# Fitting a minibinder to a peptidyl-prolyl cis-trans isomerase

This site poses a mixed chemical problem: a hydrophobic pocket lies among loops that present polar backbone groups, charges, methionines and tyrosines. A binder has to cover the greasy surfaces while satisfying their polar neighbours. The target is a peptidyl-prolyl cis-trans isomerase, and the binder is an 82-residue helical miniprotein.

Target sequence: MKNPIVTIEMENSKLIEIELYPDTAPNTVNNFISLVKKGFYNGTIFHRIIPGFMIQGGDPEGTGMGGPGYSIKGEFSANNFENNLKHEKGVISMARTMAPNSAGSQFFIMTDNAPHLDGQYAAFGKVVEGIEAVDEIVAQERDYNDKPYEDQKMKNVTVDTFGKEYDEPQKTND

Starting binder: MDREVAREVREMKREFLKELFEELISNPDKDPEDIREEYLERFEEALEEFDEENPDEIGDEFFDEILDYFKKYIYNGRWIHA

Predicted starting complex, target first:
């Protein structure tokens, strides 16, 4: 059975297609699909970019401090959840505060390999098409908060689950 | 703010956040509030030194904004340590 494919359409019409891995991080994938289907990511930006590292987005406030009003458990090895997906170029993973069970909606896409993140963040998928659009985003000029001077906006985010149903995420209250 | 000044503030902020994250991970027995307060104080001092060494480069409004953002970010920011 096919894994889900998320398509991010940027405001400049470039597409990023991401395969999600339910077997790797099942609740993280459920959460991401749930947010995509609600239109949560539509109109959000990549608010933080670091050349040679990653692009980070999915915050409706665009500040790095916002989320969906809830958290999910961190599906990574340092939090006693086996996740062997390595943070190689193109991998998508969940951002979090310093607390391990604090992921909400913010995610990041790797633009280079970063093995020091392995087992510390819930990697849950990989870009399968459009990595060039990711590379273009990370190359933009940015301010003192690593925020692009020109918004890198996700015009539309959709998911194809190929007829498979995915549960609503299990949430924490913090 | 000038782009070169913005780059220097960005690099300073990134280094402090990286060290804070590493300190929190490496010291699970320490009170994380104490660690955060220490790094906030150190960041403010570093920003003050930068501002004193580079008069009129940041400006009072941006100085307060940078510090307020850093303070909020160490508690609520979603950080990926470089």
């Amino acid at each position: 059975m096919k894994n889900p494919i998320v398509t991010i359409e940027m405001e400049n019409s470039k597409l990023i297609e991401i395969e999600l891995y339910p077997d790797t991080a099942p609740n993280t994938v459920n959460n991401f699909i749930s947010l995509v289907k609600k239109g949560f990511y539509n109109g959000t930006i990549f608010h933080r970019i670091i050349p040679g590292f990653m692009i980070q987005g999915g915050d409706p406030e665009g500040t790095g401090m916002g989320g969906p009003g809830y958290s999910i458990k961190g599906e990574f090895s340092a939090n006693n959840f086996e996740n062997n997906l390595k943070h190689e170029k193109g991998v998508i993973s969940m951002a979090r505060t310093m607390a391990p069970n604090s992921a909400g909606s913010q995610f990041f896409i790797m633009t280079d390999n970063a093995p020091h993140l392995d087992g510390q963040y819930a990697a849950f998928g990989k870009v399968v098409e459009g990595i060039e659009a990711v590379d273009e985003i990370v190359a933009q000029e940015r301010d003192y908060n690593d925020k692009p001077y020109e918004d890198q906006k996700m015009k539309n985010v959709t998911v194809d689950t190929f007829g498979k149903e995915y549960d609503e995420p299990q949430k924490t209250n913090d | 703010m000038d782009r070169e000044v913005a780059r220097e503030v960005r690099e300073m902020k990134r280094e402090f956040l990286k060290e804070l994250f590493e300190e929190l991970i490496s010291n699970p027995d320490k009170d994380p509030e104490d660690i955060r307060e220490e790094y906030l104080e150190r960041f403010e001092e570093a920003l003050e030194e930068f501002d004193e060494e580079n008069p009129d480069e940041i400006g009072d409004e941006f100085f307060d904004e940078i510090l307020d953002y850093f303070k909020k970010y160490i508690y609520n920011g979603r950080w990926i340590h470089a």

All structures and effects on binding described here are computed, not measured. Each trial makes one or more swaps in the incumbent, the best binder so far, and is compared with it.

## 1. Arg14Lys + Tyr73Glu

Binder Arg14 forms a salt bridge with target Asp146, near target Arg142, while binder Tyr73 rests on target Met65. What do lysine and glutamate do here?

Prediction: The variant is a poorer predicted binder. Lys14 finds no steady partner, and Glu73 still touches Met65. Either the lost bridge or a charge beside methionine could be responsible.

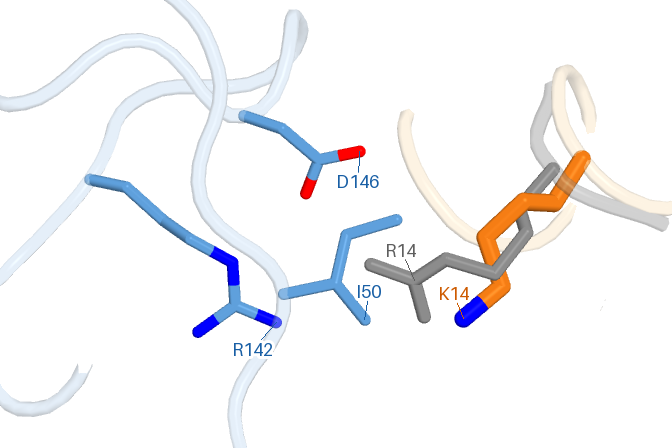
Arg14Lys near target Ile50, Arg142 and Asp146, with the old side chain gray, the new one orange and target residues blue. Only one of the repeated predictions is pictured each time, with dashes for its possible hydrogen bonds; some don't hold up in repeat predictions, and the text doesn't count them.

## 2. Arg3Trp + Gly77Tyr

Binder Arg3 pairs with target Glu141 and lies against target Tyr149. Binder Gly77 grazes target Gly64, Met65, Arg96 and Thr97. How do aromatic rings fare?

Prediction: The variant is far less likely to bind, by the model. No reliable pose emerges, so crowding at position 77 and loss of the charge pair are only possibilities.

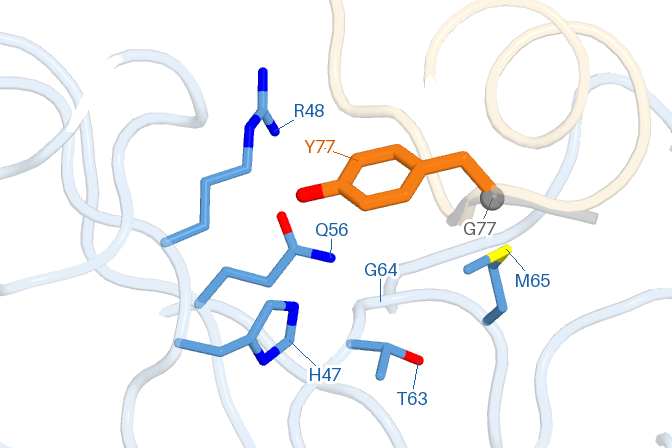
Gly77Tyr with target Arg48, Gln56, Thr63, Gly64 and Met65.

## 3. Leu24Ile + Ile80Tyr

Binder Leu24 touches target Met98. Binder Ile80 occupies the target pocket of Phe53, Gln56, Ala95, Phe108, Leu117 and Tyr121. What follows from changing both?

Prediction: The pair underperforms in silico. Ile24 keeps its contact, while Tyr80 reaches target Met54 but leaves Gln56, Ala95 and Phe108. The ring may fit the pocket less well.

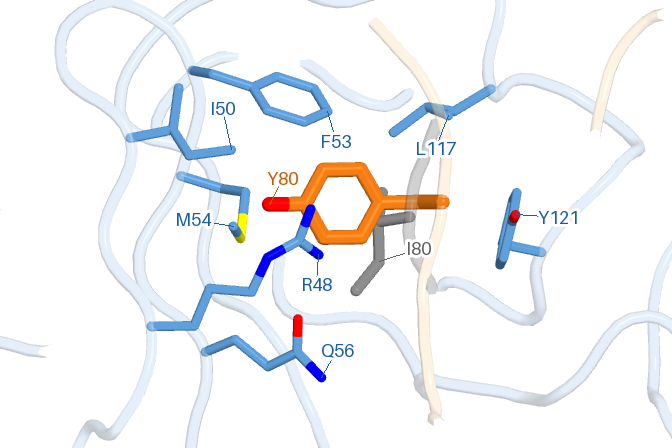
Ile80Tyr among target Phe53, Met54, Gln56, Leu117 and Tyr121.

## 4. Ile66Val + Lys72Ile

In the binder's third helix, Ile66 meets target Tyr144 and Lys72 meets target Met65. What do shorter, branched side chains bring?

Prediction: These swaps are predicted to diminish binding sharply. Both contacts persist; binder Asn76 leaves Met65, and the backbone of binder His81 gains a hydrogen bond to target Tyr121. These shifts do not explain so large a drop.

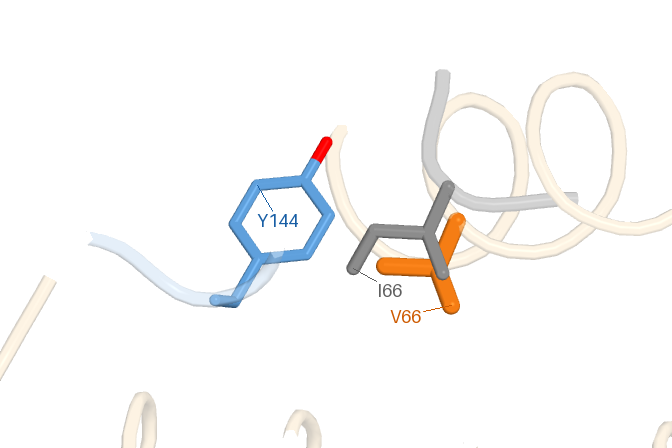
Ile66Val beside target Tyr144.

## 5. Ile80Tyr

Binder Ile80 nestles among target Phe53, Ala95, Phe108 and their neighbours. What does tyrosine do without an accompanying swap?

Prediction: This too is a poorer predicted binder. Tyr80 touches target Phe53, Met54, Phe108 and Tyr121 but loses Gln56, Ala95 and Leu117. The pocket seems to prefer a compact aliphatic group to a long, polar-tipped ring, which could also account for trial 3.

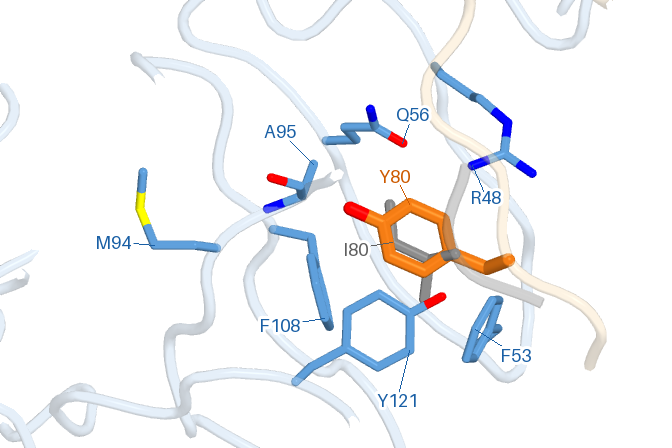
Ile80Tyr with target Phe53, Gln56, Ala95, Phe108 and Tyr121.

## 6. Asn76Tyr

Binder Asn76, at the end of the third helix, lies against target Met65. Does a ring make a difference?

Prediction: Computed binding is essentially unchanged, and the incumbent stays. Tyr76 also touches Met65, apparently gaining little from its larger surface.

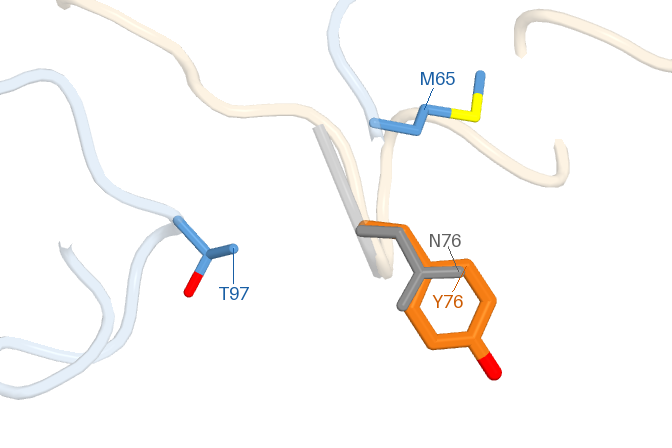
Asn76Tyr near target Met65 and Thr97.

## 7. Gly77Met

Binder Gly77 begins the terminal loop, skimming target Gly64, Met65, Arg96 and Thr97. What happens with a flexible side chain here?

Prediction: The variant underperforms badly in silico. Met77 presses against target Gly64 and Met65, and binder Tyr69 loses its contact with Met65. The loop may need glycine's small size or backbone freedom, consistent with trial 2.

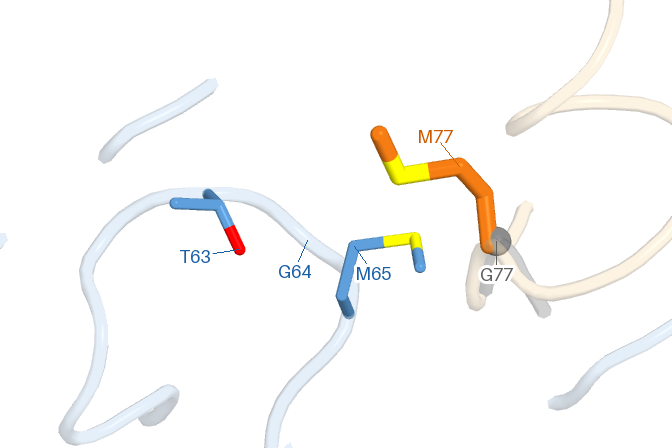
Gly77Met beside target Thr63, Gly64 and Met65.

## 8. Leu20His + Arg78Ala

Binder Leu20 has no steady target contact. Binder Arg78 hydrogen-bonds to target Gln56, Gly64 and Met65 and lies along Ala95, Arg96, Thr97 and Gln106. How do histidine and alanine compare?

Prediction: The variant is less likely to bind, by the model. His20 only brushes target Met98. Ala78 keeps its backbone bonds to Gln56 and Gly64 but loses Met65, Arg96 and Thr97. Arginine's missing reach is a plausible cause, though His20 may contribute.

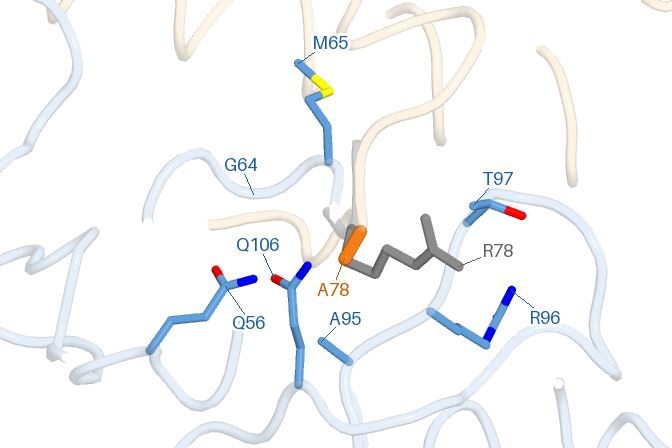
Arg78Ala among target Gln56, Gly64, Met65, Arg96 and Thr97.

## 9. Arg10Gln + Tyr69Ser

Binder Arg10 forms a salt bridge with target Asp146 and hydrogen-bonds to the backbone of Arg142 and Asp143. Binder Tyr69 bonds to the backbone of target Thr63 and touches Met65 and Asn145. What do smaller polar residues do?

Prediction: The result is a much poorer predicted binder, with no dependable pose. The replacements may be too short to sustain these bonds, but their effects cannot be separated.

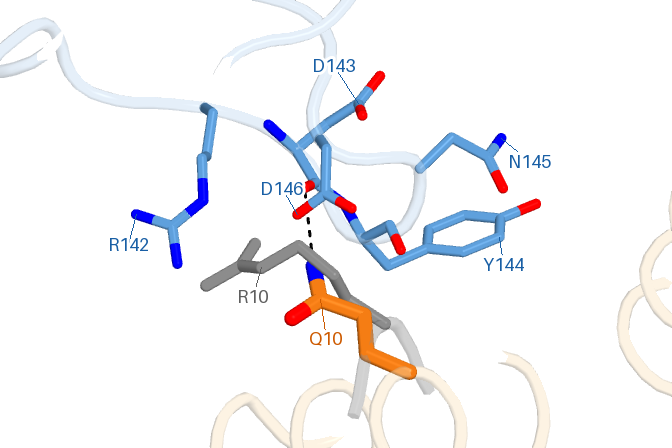
Arg10Gln beside the target loop from Arg142 to Asp146.

## 10. Asn76Asp

Binder Asn76 offers a neutral amide to target Met65. Does a negative charge matter?

Prediction: The variant performs about as well as the incumbent in silico and is not kept. Asp76 retains the contact. Together with trial 6, this suggests a tolerant position.

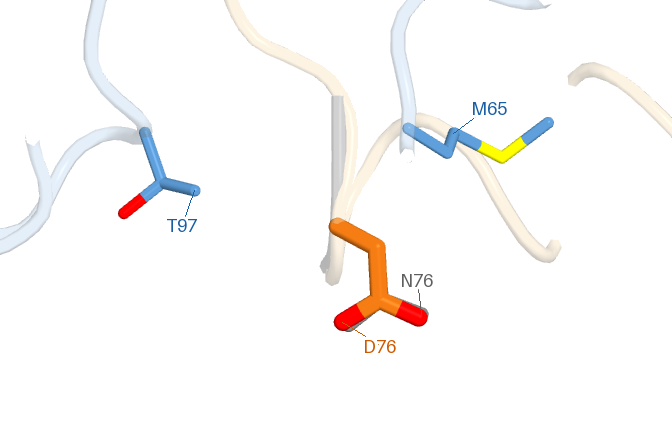
Asn76Asp near target Met65 and Thr97.

## 11. Arg10Tyr + Tyr73Trp

Binder Arg10 engages the target loop from Arg142 to Asp146, and binder Tyr73 touches target Met65. What is the effect of tyrosine and tryptophan?

Prediction: The pair is predicted to diminish binding. Trp73 adds a contact with target Gly64. Tyr10 lies on target Tyr144 and Asn145 without arginine's polar bonds. Binder Met1 and Val9 leave Tyr144, and binder Arg3 loses its salt bridge, suggesting that Arg10 helps position the first helix.

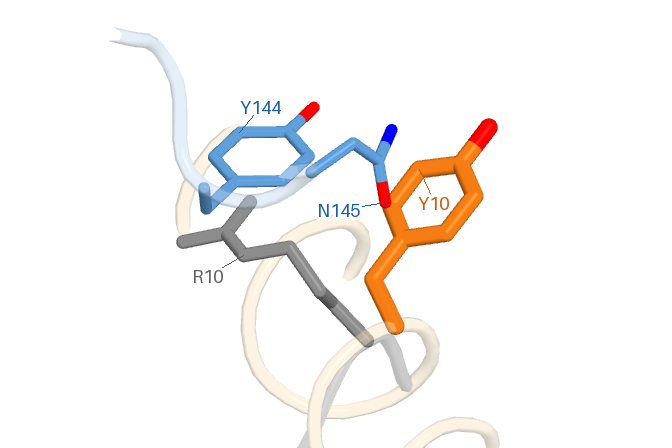
Arg10Tyr near target Tyr144 and Asn145, with the old binder laid onto the new pose.

## 12. Leu20Pro

Binder Leu20 sits in the first helix without a lasting target contact. What does proline do there?

Prediction: The variant underperforms in silico. Pro20 grazes target Met98, and new contacts appear, including binder Phe21 with target Thr97 and binder Arg36 with Met98. Proline lacks the amide hydrogen used in helical bonding, so these may reflect a distorted helix.

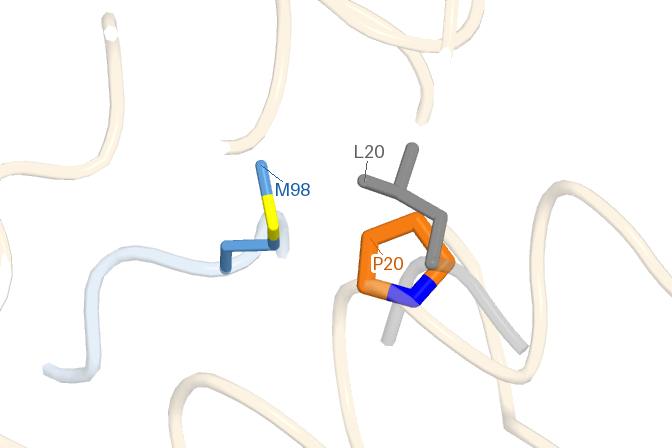
Leu20Pro near target Met98.

## 13. Ala82Tyr

The binder's last residue, Ala82, touches target Phe53, and its backbone hydrogen-bonds to target His116. How does a large side chain fare here?

Prediction: The swap is predicted to boost binding and enters the incumbent. Tyr82 lies against target Ile50 and Phe53. Its His116 bond disappears, as do binder Arg14's salt bridge and binder Trp79's backbone bond to target Arg96. Broader hydrophobic coverage probably outweighs these losses.

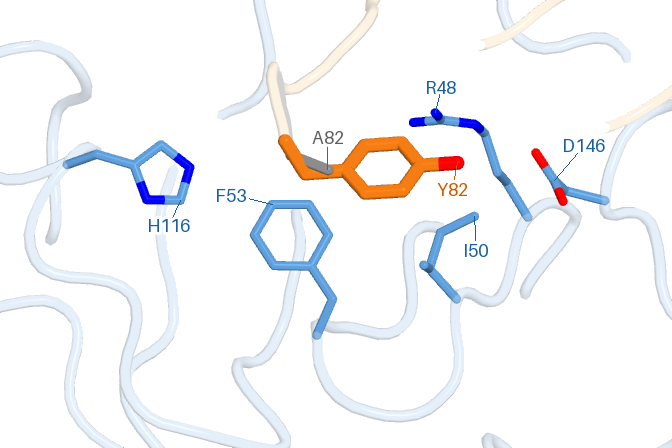
Ala82Tyr with target Arg48, Ile50, Phe53 and His116.

## 14. Ile66Ala

Binder Ile66 leans on the ring of target Tyr144. What happens with only a methyl group?

Prediction: The variant is much less likely to bind, by the model. Ala66 has no steady target contact. Binder Arg3 also leaves target Tyr149, and binder Arg10 loses its bond to the backbone of target Arg142. Isoleucine's bulk probably supports this whole patch, which would also fit trial 4.

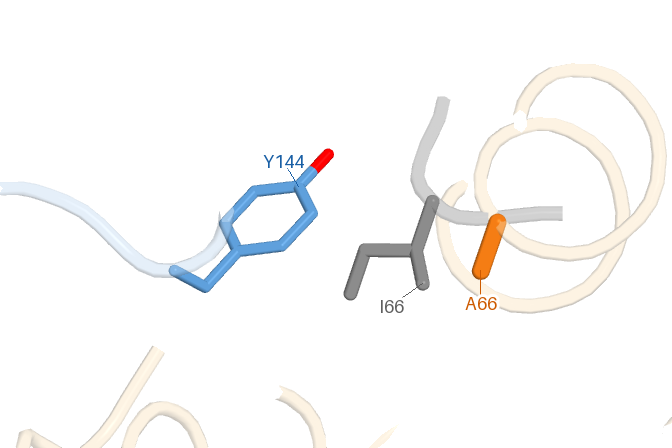
Ile66Ala beside target Tyr144.

## 15. Phe21Tyr + Asn76Tyr

Binder Phe21 rests on target Met98, and binder Asn76 on target Met65. What comes of tyrosine at both positions?

Prediction: The variant is a better predicted binder, and both swaps join the incumbent. Each tyrosine keeps its methionine partner, so the contacts do not explain the gain. Asn76Tyr alone was neutral earlier, hinting at Tyr21 or the combination, but Phe21Tyr is never tested alone.

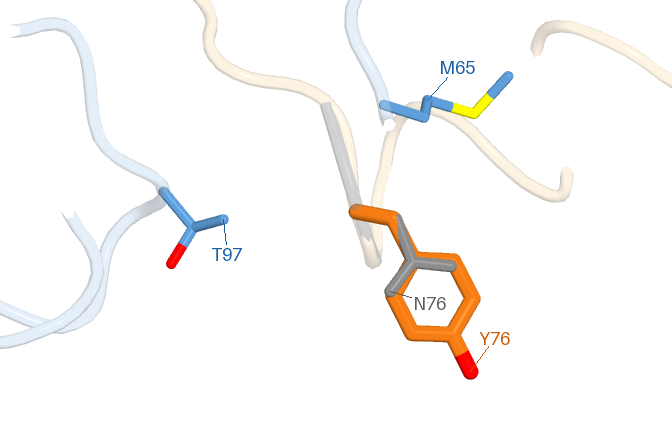
Asn76Tyr with target Met65 and Thr97.

## 16. Gly77Ser + Arg78Thr

Binder Gly77 skims target Gly64 and Met65, while binder Arg78 hydrogen-bonds to both and to target Gln56. How do small hydroxyl-bearing residues perform?

Prediction: They underperform by a wide margin in silico. Ser77 bonds to the Gly64 backbone, but Thr78 loses the Gln56 and Met65 bonds, and binder Tyr69 leaves target Thr63 and Met65. Either swap could be unsettling the loop, in keeping with earlier changes at both positions.

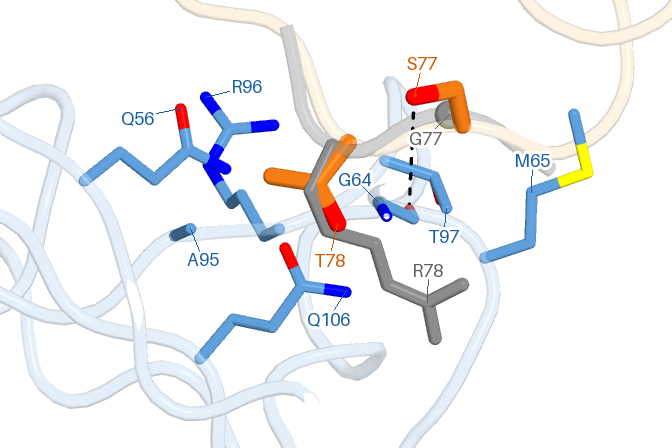
Gly77Ser + Arg78Thr among target Gln56, Gly64, Met65, Ala95 and Arg96.

## The resulting design

The best design carries Phe21Tyr + Asn76Tyr + Ala82Tyr. It is a far better predicted binder than the start, with a confidently modelled interface.

Final binder: MDREVAREVREMKREFLKELYEELISNPDKDPEDIREEYLERFEEALEEFDEENPDEIGDEFFDEILDYFKKYIYYGRWIHY

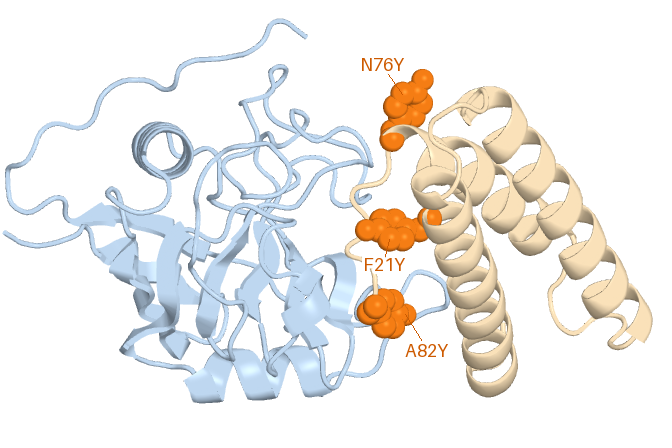
The final complex, with the target pale blue, the binder pale orange and side chains that differ from the start as orange spheres.

## What does this target want from a binder?

In the binder's terminal loop, the predictions favor glycine at 77, arginine at 78 to reach the target's loops, compact isoleucine at 80 in the pocket, and tyrosine at 82 over target Ile50 and Phe53.

On the helices, they favor Ile66 against target Tyr144. Paired swaps give less direct support for binder Arg10 bonding around target Asp146, binder Tyr69 reaching target Thr63, and binder Tyr21 on target Met98. Binder position 76 accepts amide, acid or aromatic ring.

The predictions argue against any of the side chains tried at 77, tyrosine at 80, less bulk at 66, and proline at 20 in the first helix. Added contacts alone do not ensure better computed binding.